The target is a Trm112 family protein from Cytophagales.

Target sequence: MKASLMNKLCCPFDKHDLDLKVFVKNEAGDILEGLLTCVKCKRYFPIIYGIPVMTPDEYREKALEQPIVRRWLPDHRSEGFLLND

Starting minibinder sequence: GKKYMSEEEVIELLLRNRKRLILLFEVYGYSEEDIEDIEVIERGKNAAQIEVSLKDKSSFYLVIDEDGDIILIAFPKKGKKLEVSPEDVFKN

Modelled complex:
């Protein structure tokens, strides 16, 4: 995902802005893994292999995403959270 | 862009991204061998919607823009067709 895609994207539920947390990027600044969060409804949309997964709730397979998202939560928590020791 | 993307341009962009698309499909339990067909089902001003049909009669639904960025907007659900517009993810 190029960072410039953020200029086009909005929450598919309410059209509000998205916050971006980057976990992995390449040397060119392409986002490979990250998390988009709606500023209003707080829904999250993961970026996996550089592809944002922005499906409606009824299509969302959060259980299949958990192995990847869980990997981010421990790392994300290390700076002010419990480390995944 | 001011013109619609050609089907040929969309297919070329998909092929450039084939490896990471296959890796993403594997997150959801599908391999490259499960893919039956790829079809451009809608072409907009700056984006195209793609259906990746699977042998089990389900589909992935993607949006690809002219810069080659890909968004997954739906993944396989048994017996369901996509009813989501690609415009739902973009600012107007």

Every structure and every shift in binding we discuss is a computational prediction, not an experimental observation.

## Candidate 1: L72Y

We begin with L72Y, in the binder's fourth strand. L72 pairs its backbone with those of target P52 and M54 through hydrogen bonds, and rests against target V53.

The change is predicted to impair binding, so the starting sequence remains our working design. Tyrosine touches target M54, but the backbone pairing is gone. The larger ring probably cannot fit without pulling the strand away.

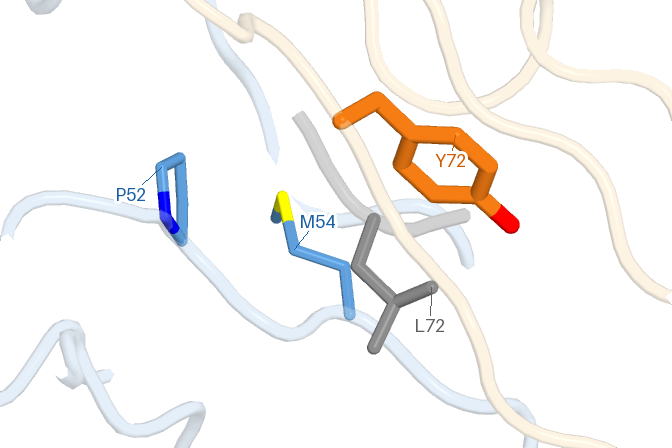
L72Y near target P52 and M54, with the old binder laid onto the new pose, the old side chain gray, the new one orange and target residues blue. Throughout, dashed lines are the polar contacts of just the one model drawn; a bond that most other predictions lack is treated as absent in the text.

## Candidate 2: D67W

Now consider D67W, in a binder loop. D67 makes a salt bridge with target K8, and its backbone hydrogen-bonds to target K2.

Predicted binding is weaker. Tryptophan keeps neither interaction and only grazes K8, while binder L21 loses touch with target I51. A bulky neutral ring seems a poor substitute for a negative charge beside these lysines.

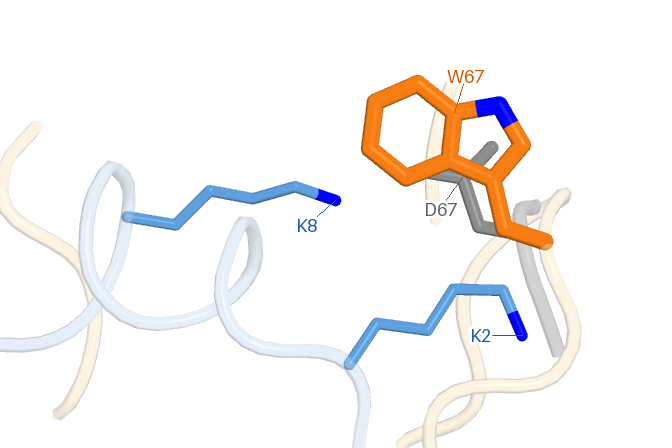
D67W beside target K2 and K8.

## Candidate 3: L21E+D65A

L21E+D65A alters L21, which lies against target I51 from the binder's first helix, and D65, which forms a salt bridge to target K8 from the third strand.

Together they are predicted to impair binding. Glutamate hardly reaches I51 and alanine has no lasting contact, although binder I73 gains backbone hydrogen bonding to target T55. The lost hydrophobic contact, the lost charge pair or both could be responsible.

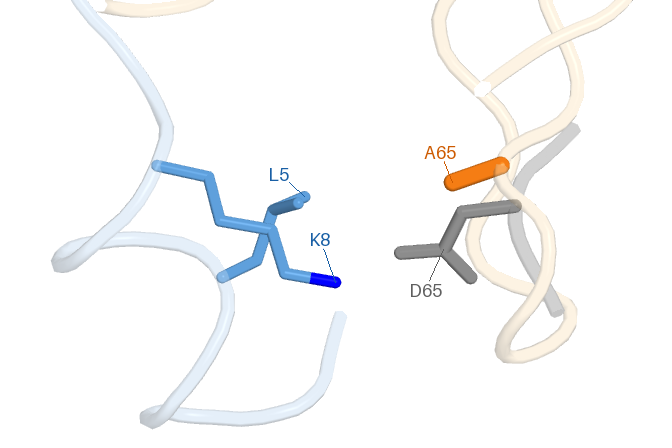
D65A with target L5 and K8.

## Candidate 4: F75Y

F75Y adds a hydroxyl to a binder loop residue that sits against target T55, Y59, R60 and E61.

Predicted binding is about the same, and we keep phenylalanine. Tyrosine contacts target V53, T55 and R60 and hydrogen-bonds to the backbone of E61, but binder Y28 and K77 lose their contacts with that glutamate. The gains and losses may cancel.

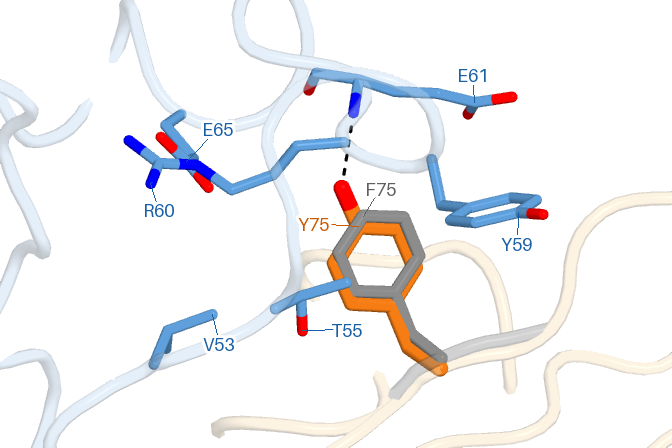
F75Y among target V53, T55, Y59, R60, E61 and E65.

## Candidate 5: G1N+V10A

G1N+V10A changes the binder's first residue and a position in its first helix. Neither has a stable contact with the target.

The pair leaves predicted binding essentially unchanged and is not carried forward. The new residues do not engage the target either, which is probably why they matter so little.

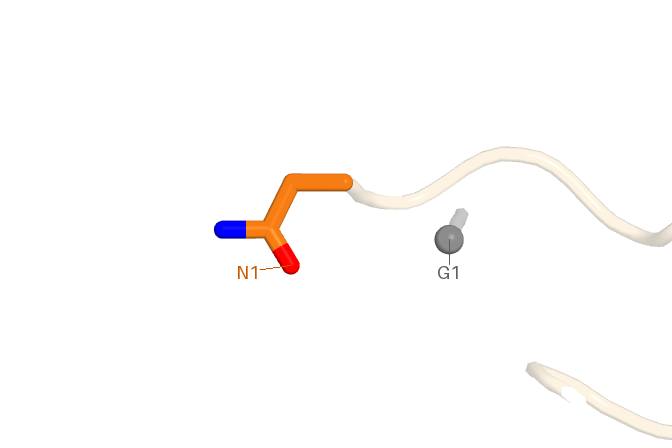
G1N, with no target residue close enough to draw.

## Candidate 6: D67Y

With D67Y we return to the loop aspartate that bonds to target K2 and K8.

Binding is predicted to weaken. Tyrosine only brushes the two lysines, and a new salt bridge from binder E66 to target K8 does not rescue the design. Both aromatic replacements thus suggest that this position suits a small, acidic side chain.

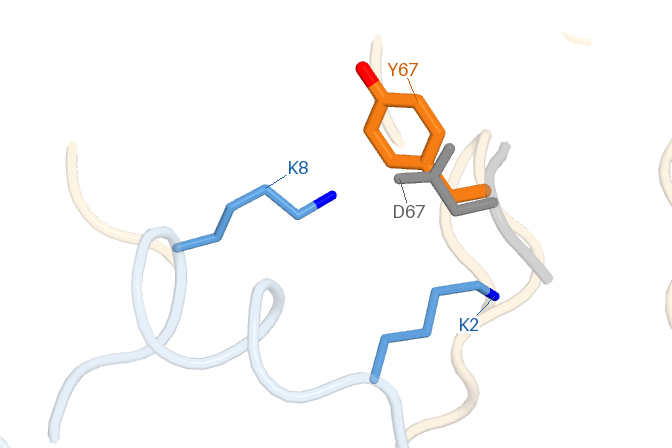
D67Y next to target K2 and K8.

## Candidate 7: I73L+K80Q

Next comes I73L+K80Q. Binder I73, in the fourth strand, only skims target M54, T55 and P56, and K80, in a loop, has no steady partner on the target.

The pair is predicted to improve binding and becomes the working design. The backbone of L73 hydrogen-bonds to target T55, and Q80 settles against target Y59, even as binder F75 loosens its contacts. Leucine, which branches farther from the backbone, may let the strand sit better, but we cannot separate the two changes here.

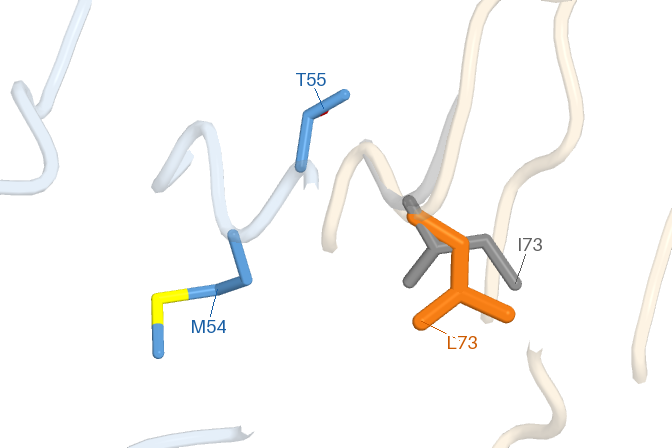
I73L alongside target M54 and T55.

## Candidate 8: I71V+E83K

On that background we try I71V+E83K. Binder I71, in the fourth strand, nestles among target L5, P52 and M54, and the loop residue E83 hydrogen-bonds through its backbone to target Y59.

Predicted binding comes out weaker. Valine keeps P52 and M54 but no longer reaches L5, and lysine makes no lasting contact. A less well filled hydrophobic patch is one plausible cause, and the charge reversal in the loop is another.

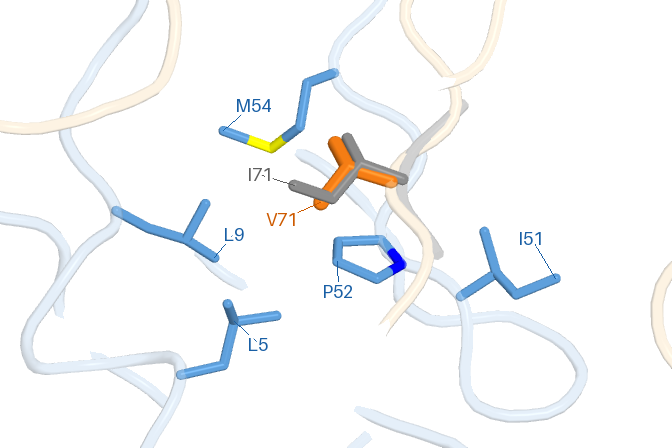
I71V amid target L5, L9, I51, P52 and M54.

## Candidate 9: Y28N+K77R

Y28N+K77R involves two binder neighbors of target E61. Y28, in the first helix, lies against target E61, L64 and E65 and hydrogen-bonds to E65. K77, in a loop, makes a salt bridge with E61.

This combination is predicted to impair binding. Arginine preserves the salt bridge and adds contacts with target Y59, whereas asparagine merely grazes L64. Losing the broad tyrosine ring is the likelier cause, though neither change is tested alone.

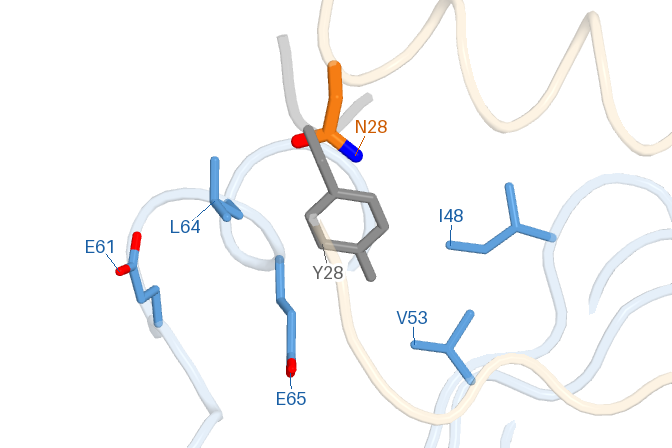
Y28N with target I48, V53, E61, L64 and E65.

## Candidate 10: Q80G

Q80G removes the recently introduced binder side chain that leans on target Y59.

Predicted binding hardly moves, and Q80 stays. Glycine has no stable contact, while binder F75 regains target T55, Y59 and R60. Glutamine therefore looks dispensable. That hints that the earlier gain comes from L73, although removing K80 could also matter, and F75 may be compensating here.

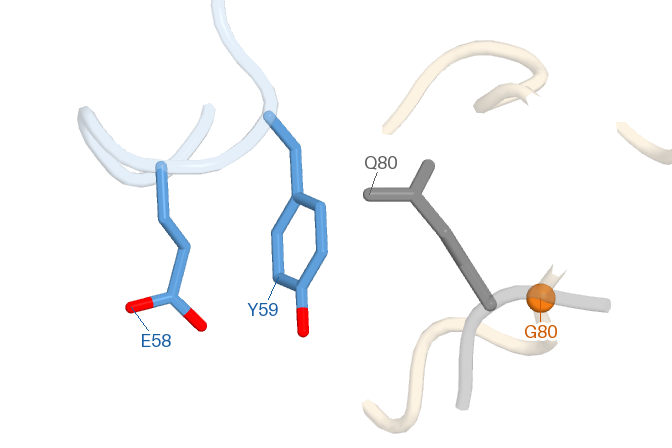
Q80G near target E58 and Y59.

## Candidate 11: L24K

L24K takes us to the binder's first helix, where L24 presses against target I48 and I51.

Predicted binding is far weaker. Lysine holds on to I51 but loses I48, and binder R20, V27 and Y28 all give up contacts along the same helix. The likely problem is burying a charge against hydrophobic side chains, which cannot replace the water it must shed.

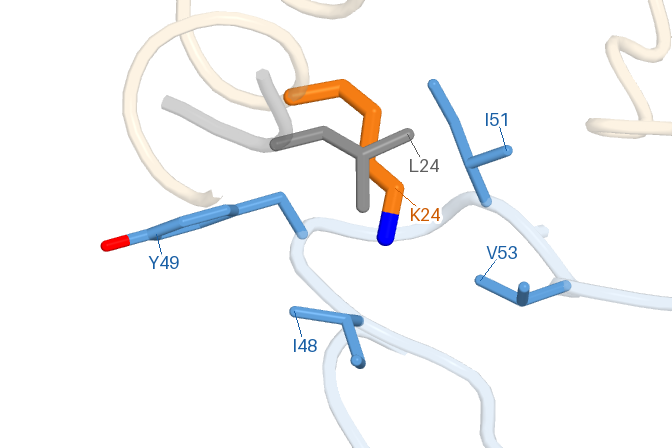
L24K facing target I48, Y49, I51 and V53.

## Candidate 12: I41V

I41V shortens a residue in the binder's first strand that has no regular contact with the target.

We see no appreciable difference in predicted binding, so isoleucine remains. Valine also stays out of the interface, and the binder presumably tolerates this small trim.

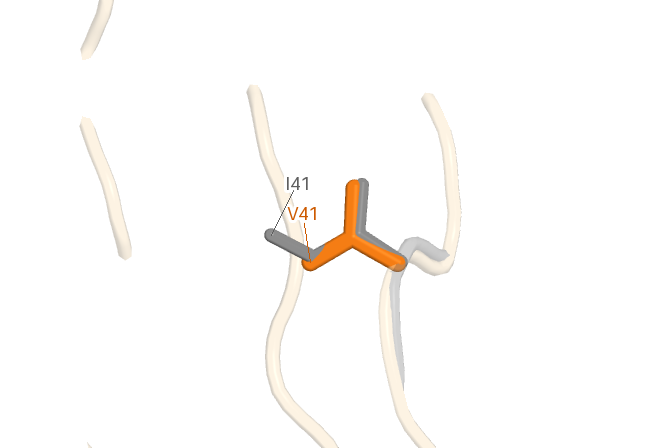
I41V, with no target residue near enough to show.

## Candidate 13: R20N

Now take R20N, in the binder's first helix. R20 lies against target Y49 and hydrogen-bonds to its backbone.

Predicted binding is stronger, and R20N joins the working design. Asparagine still touches Y49 but lacks the hydrogen bond, and elsewhere binder E66 gains a salt bridge to target K8. The contacts do not clearly explain the gain. Perhaps a shorter, neutral side chain is less costly to hold against this surface.

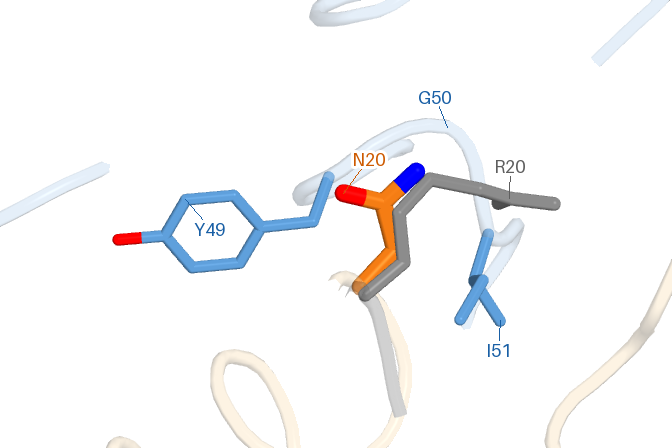
R20N beside target Y49, G50 and I51.

## Candidate 14: F75Y

We revisit F75Y in the updated working design, where the loop phenylalanine only brushes target T55 and Y59.

This time it is predicted to impair binding. Tyrosine contacts target T55, R60 and E61 and again hydrogen-bonds to the E61 backbone. Meanwhile binder V27 loses target I68, and binder Y28 loses its packing against target E61 and E65. The loop may be gaining at the helix's expense, a trade that seems to cost more than it does in the starting design.

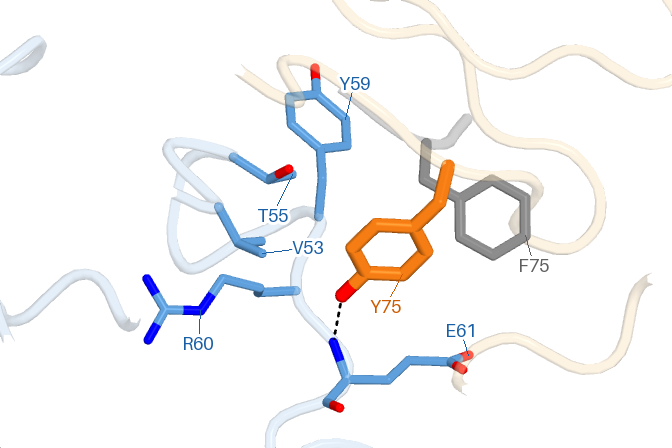
F75Y with target V53, T55, Y59, R60 and E61.

## Candidate 15: K91M

K91M sits near the binder's C-terminus. K91 lies along target N7, K8 and L9 and shares a backbone hydrogen bond with K8.

The change is predicted to leave binding much as it is, and we keep lysine. Methionine makes the same contacts, suggesting that the backbone and a long side chain matter here more than the charge.

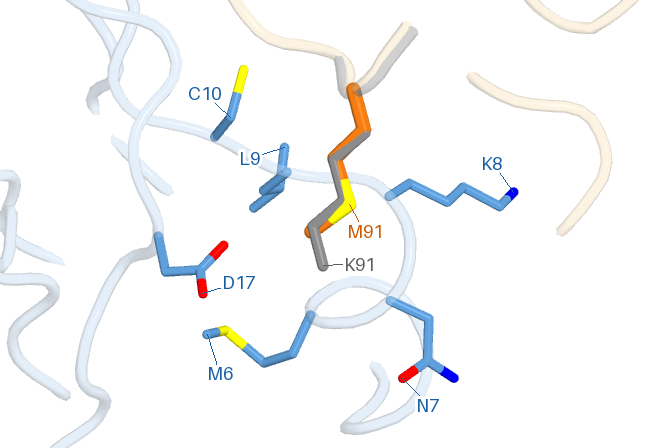
K91M by target M6, N7, K8, L9, C10 and D17.

## Candidate 16: F75Y+L82F

F75Y+L82F changes two binder loop residues with only glancing contacts, F75 with target T55 and Y59, and L82 with Y59.

The result is weaker predicted binding. F82 finds no steady partner. Y75 touches target T55 and R60 and bonds to the E61 backbone, while binder Y28 again loses packing on target E61 and E65. This resembles F75Y alone, so the tyrosine may be enough to explain it.

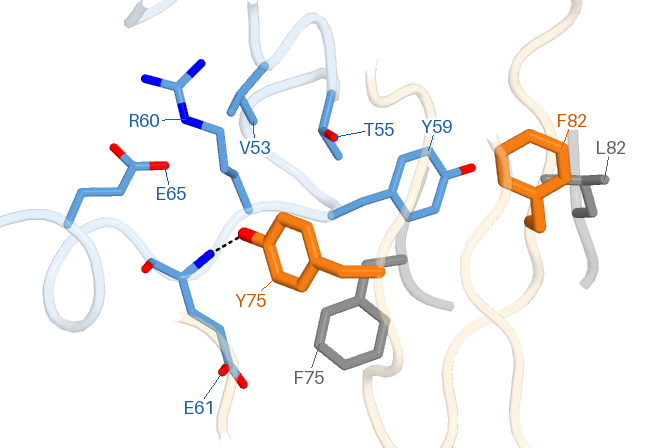
F75Y+L82F with target V53, T55, Y59, R60, E61 and E65.

## Candidate 17: F75Y+D88S

F75Y+D88S pairs the same change near target T55 and Y59 with one in the binder's tail, where D88 skims target C10, C11, P12 and K15.

This pair is also predicted to impair binding. Serine is as loosely engaged as aspartate. Y75 bonds to the target E61 backbone once more, and binder V27 and Y28 lose contacts, including the hydrogen bond to target E65. Serine apparently does not offset the disturbance to the helix.

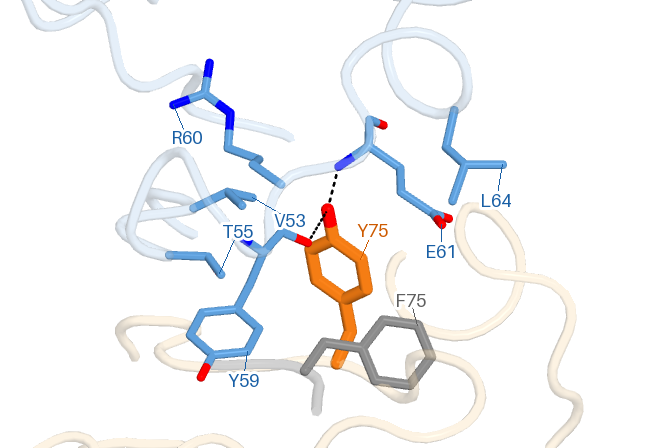
F75Y among target V53, T55, Y59, R60, E61 and L64.

## Candidate 18: L24F

L24F places an aromatic ring at the binder helix position that rests on target I48 and I51.

Predicted binding is roughly equal, and leucine stays. Phenylalanine keeps both isoleucines and reaches target V53, but binder N20 loses target Y49, binder V27 moves from target I68 to Y49, and binder Y28 loses its hydrogen bond. Set beside L24K, this suggests that hydrophobic character matters more here than exact size.

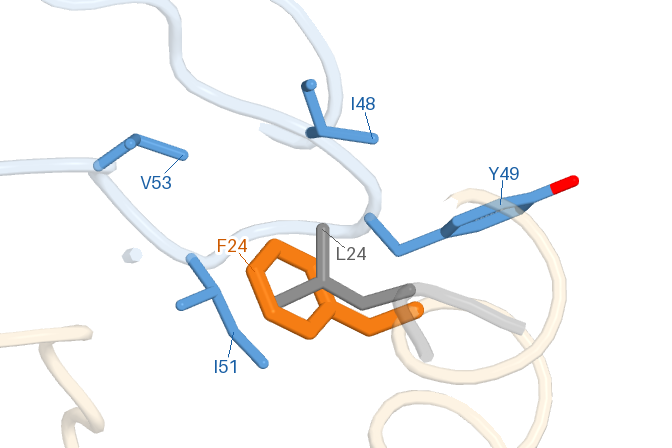
L24F against target I48, Y49, I51 and V53.

## What this target wants from a binder

The best design overall is candidate 13, which carries I73L+K80Q+R20N and is predicted to bind more strongly than the starting design.

Its sequence: GKKYMSEEEVIELLLRNRKNLILLFEVYGYSEEDIEDIEVIERGKNAAQIEVSLKDKSSFYLVIDEDGDIILLAFPKKGQKLEVSPEDVFKN

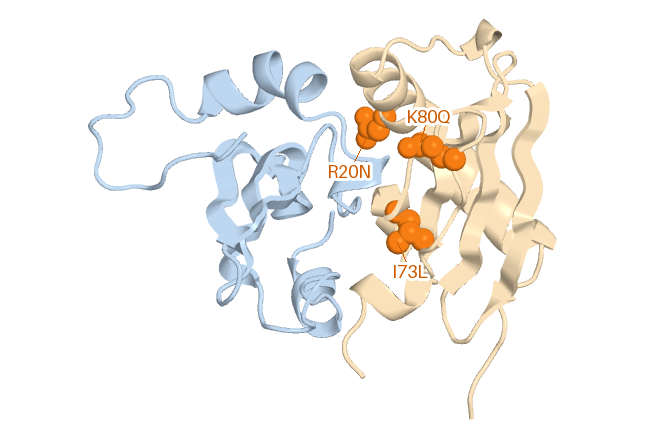
The final complex, with the target pale blue, the binder pale orange and side chains that differ from the start as orange spheres.

The predictions favor a binder strand whose backbone pairs with target P52 and M54, with leucine rather than tyrosine at binder position 72. Isoleucine at 71 and leucine at 73 flank it in the best design, though the evidence for each comes from paired changes.

On the binder's helix, they favor a hydrophobic residue at 24, leucine or phenylalanine, against target I48 and I51, and asparagine over arginine at 20, beside target Y49. Paired changes also support keeping binder L21 against target I51 and binder Y28 across target E61, L64 and E65. Near target K2 and K8, they favor acidic binder residues, most clearly D67 and possibly D65. Binder positions 80 and 91 appear more forgiving, as do 1, 10 and 41 outside the interface.

Above all, the predictions argue against lysine at binder position 24. They also disfavor aromatic rings at 67 and, in the improved design, tyrosine at 75, where an extra hydrogen bond comes with lost contacts along the helix.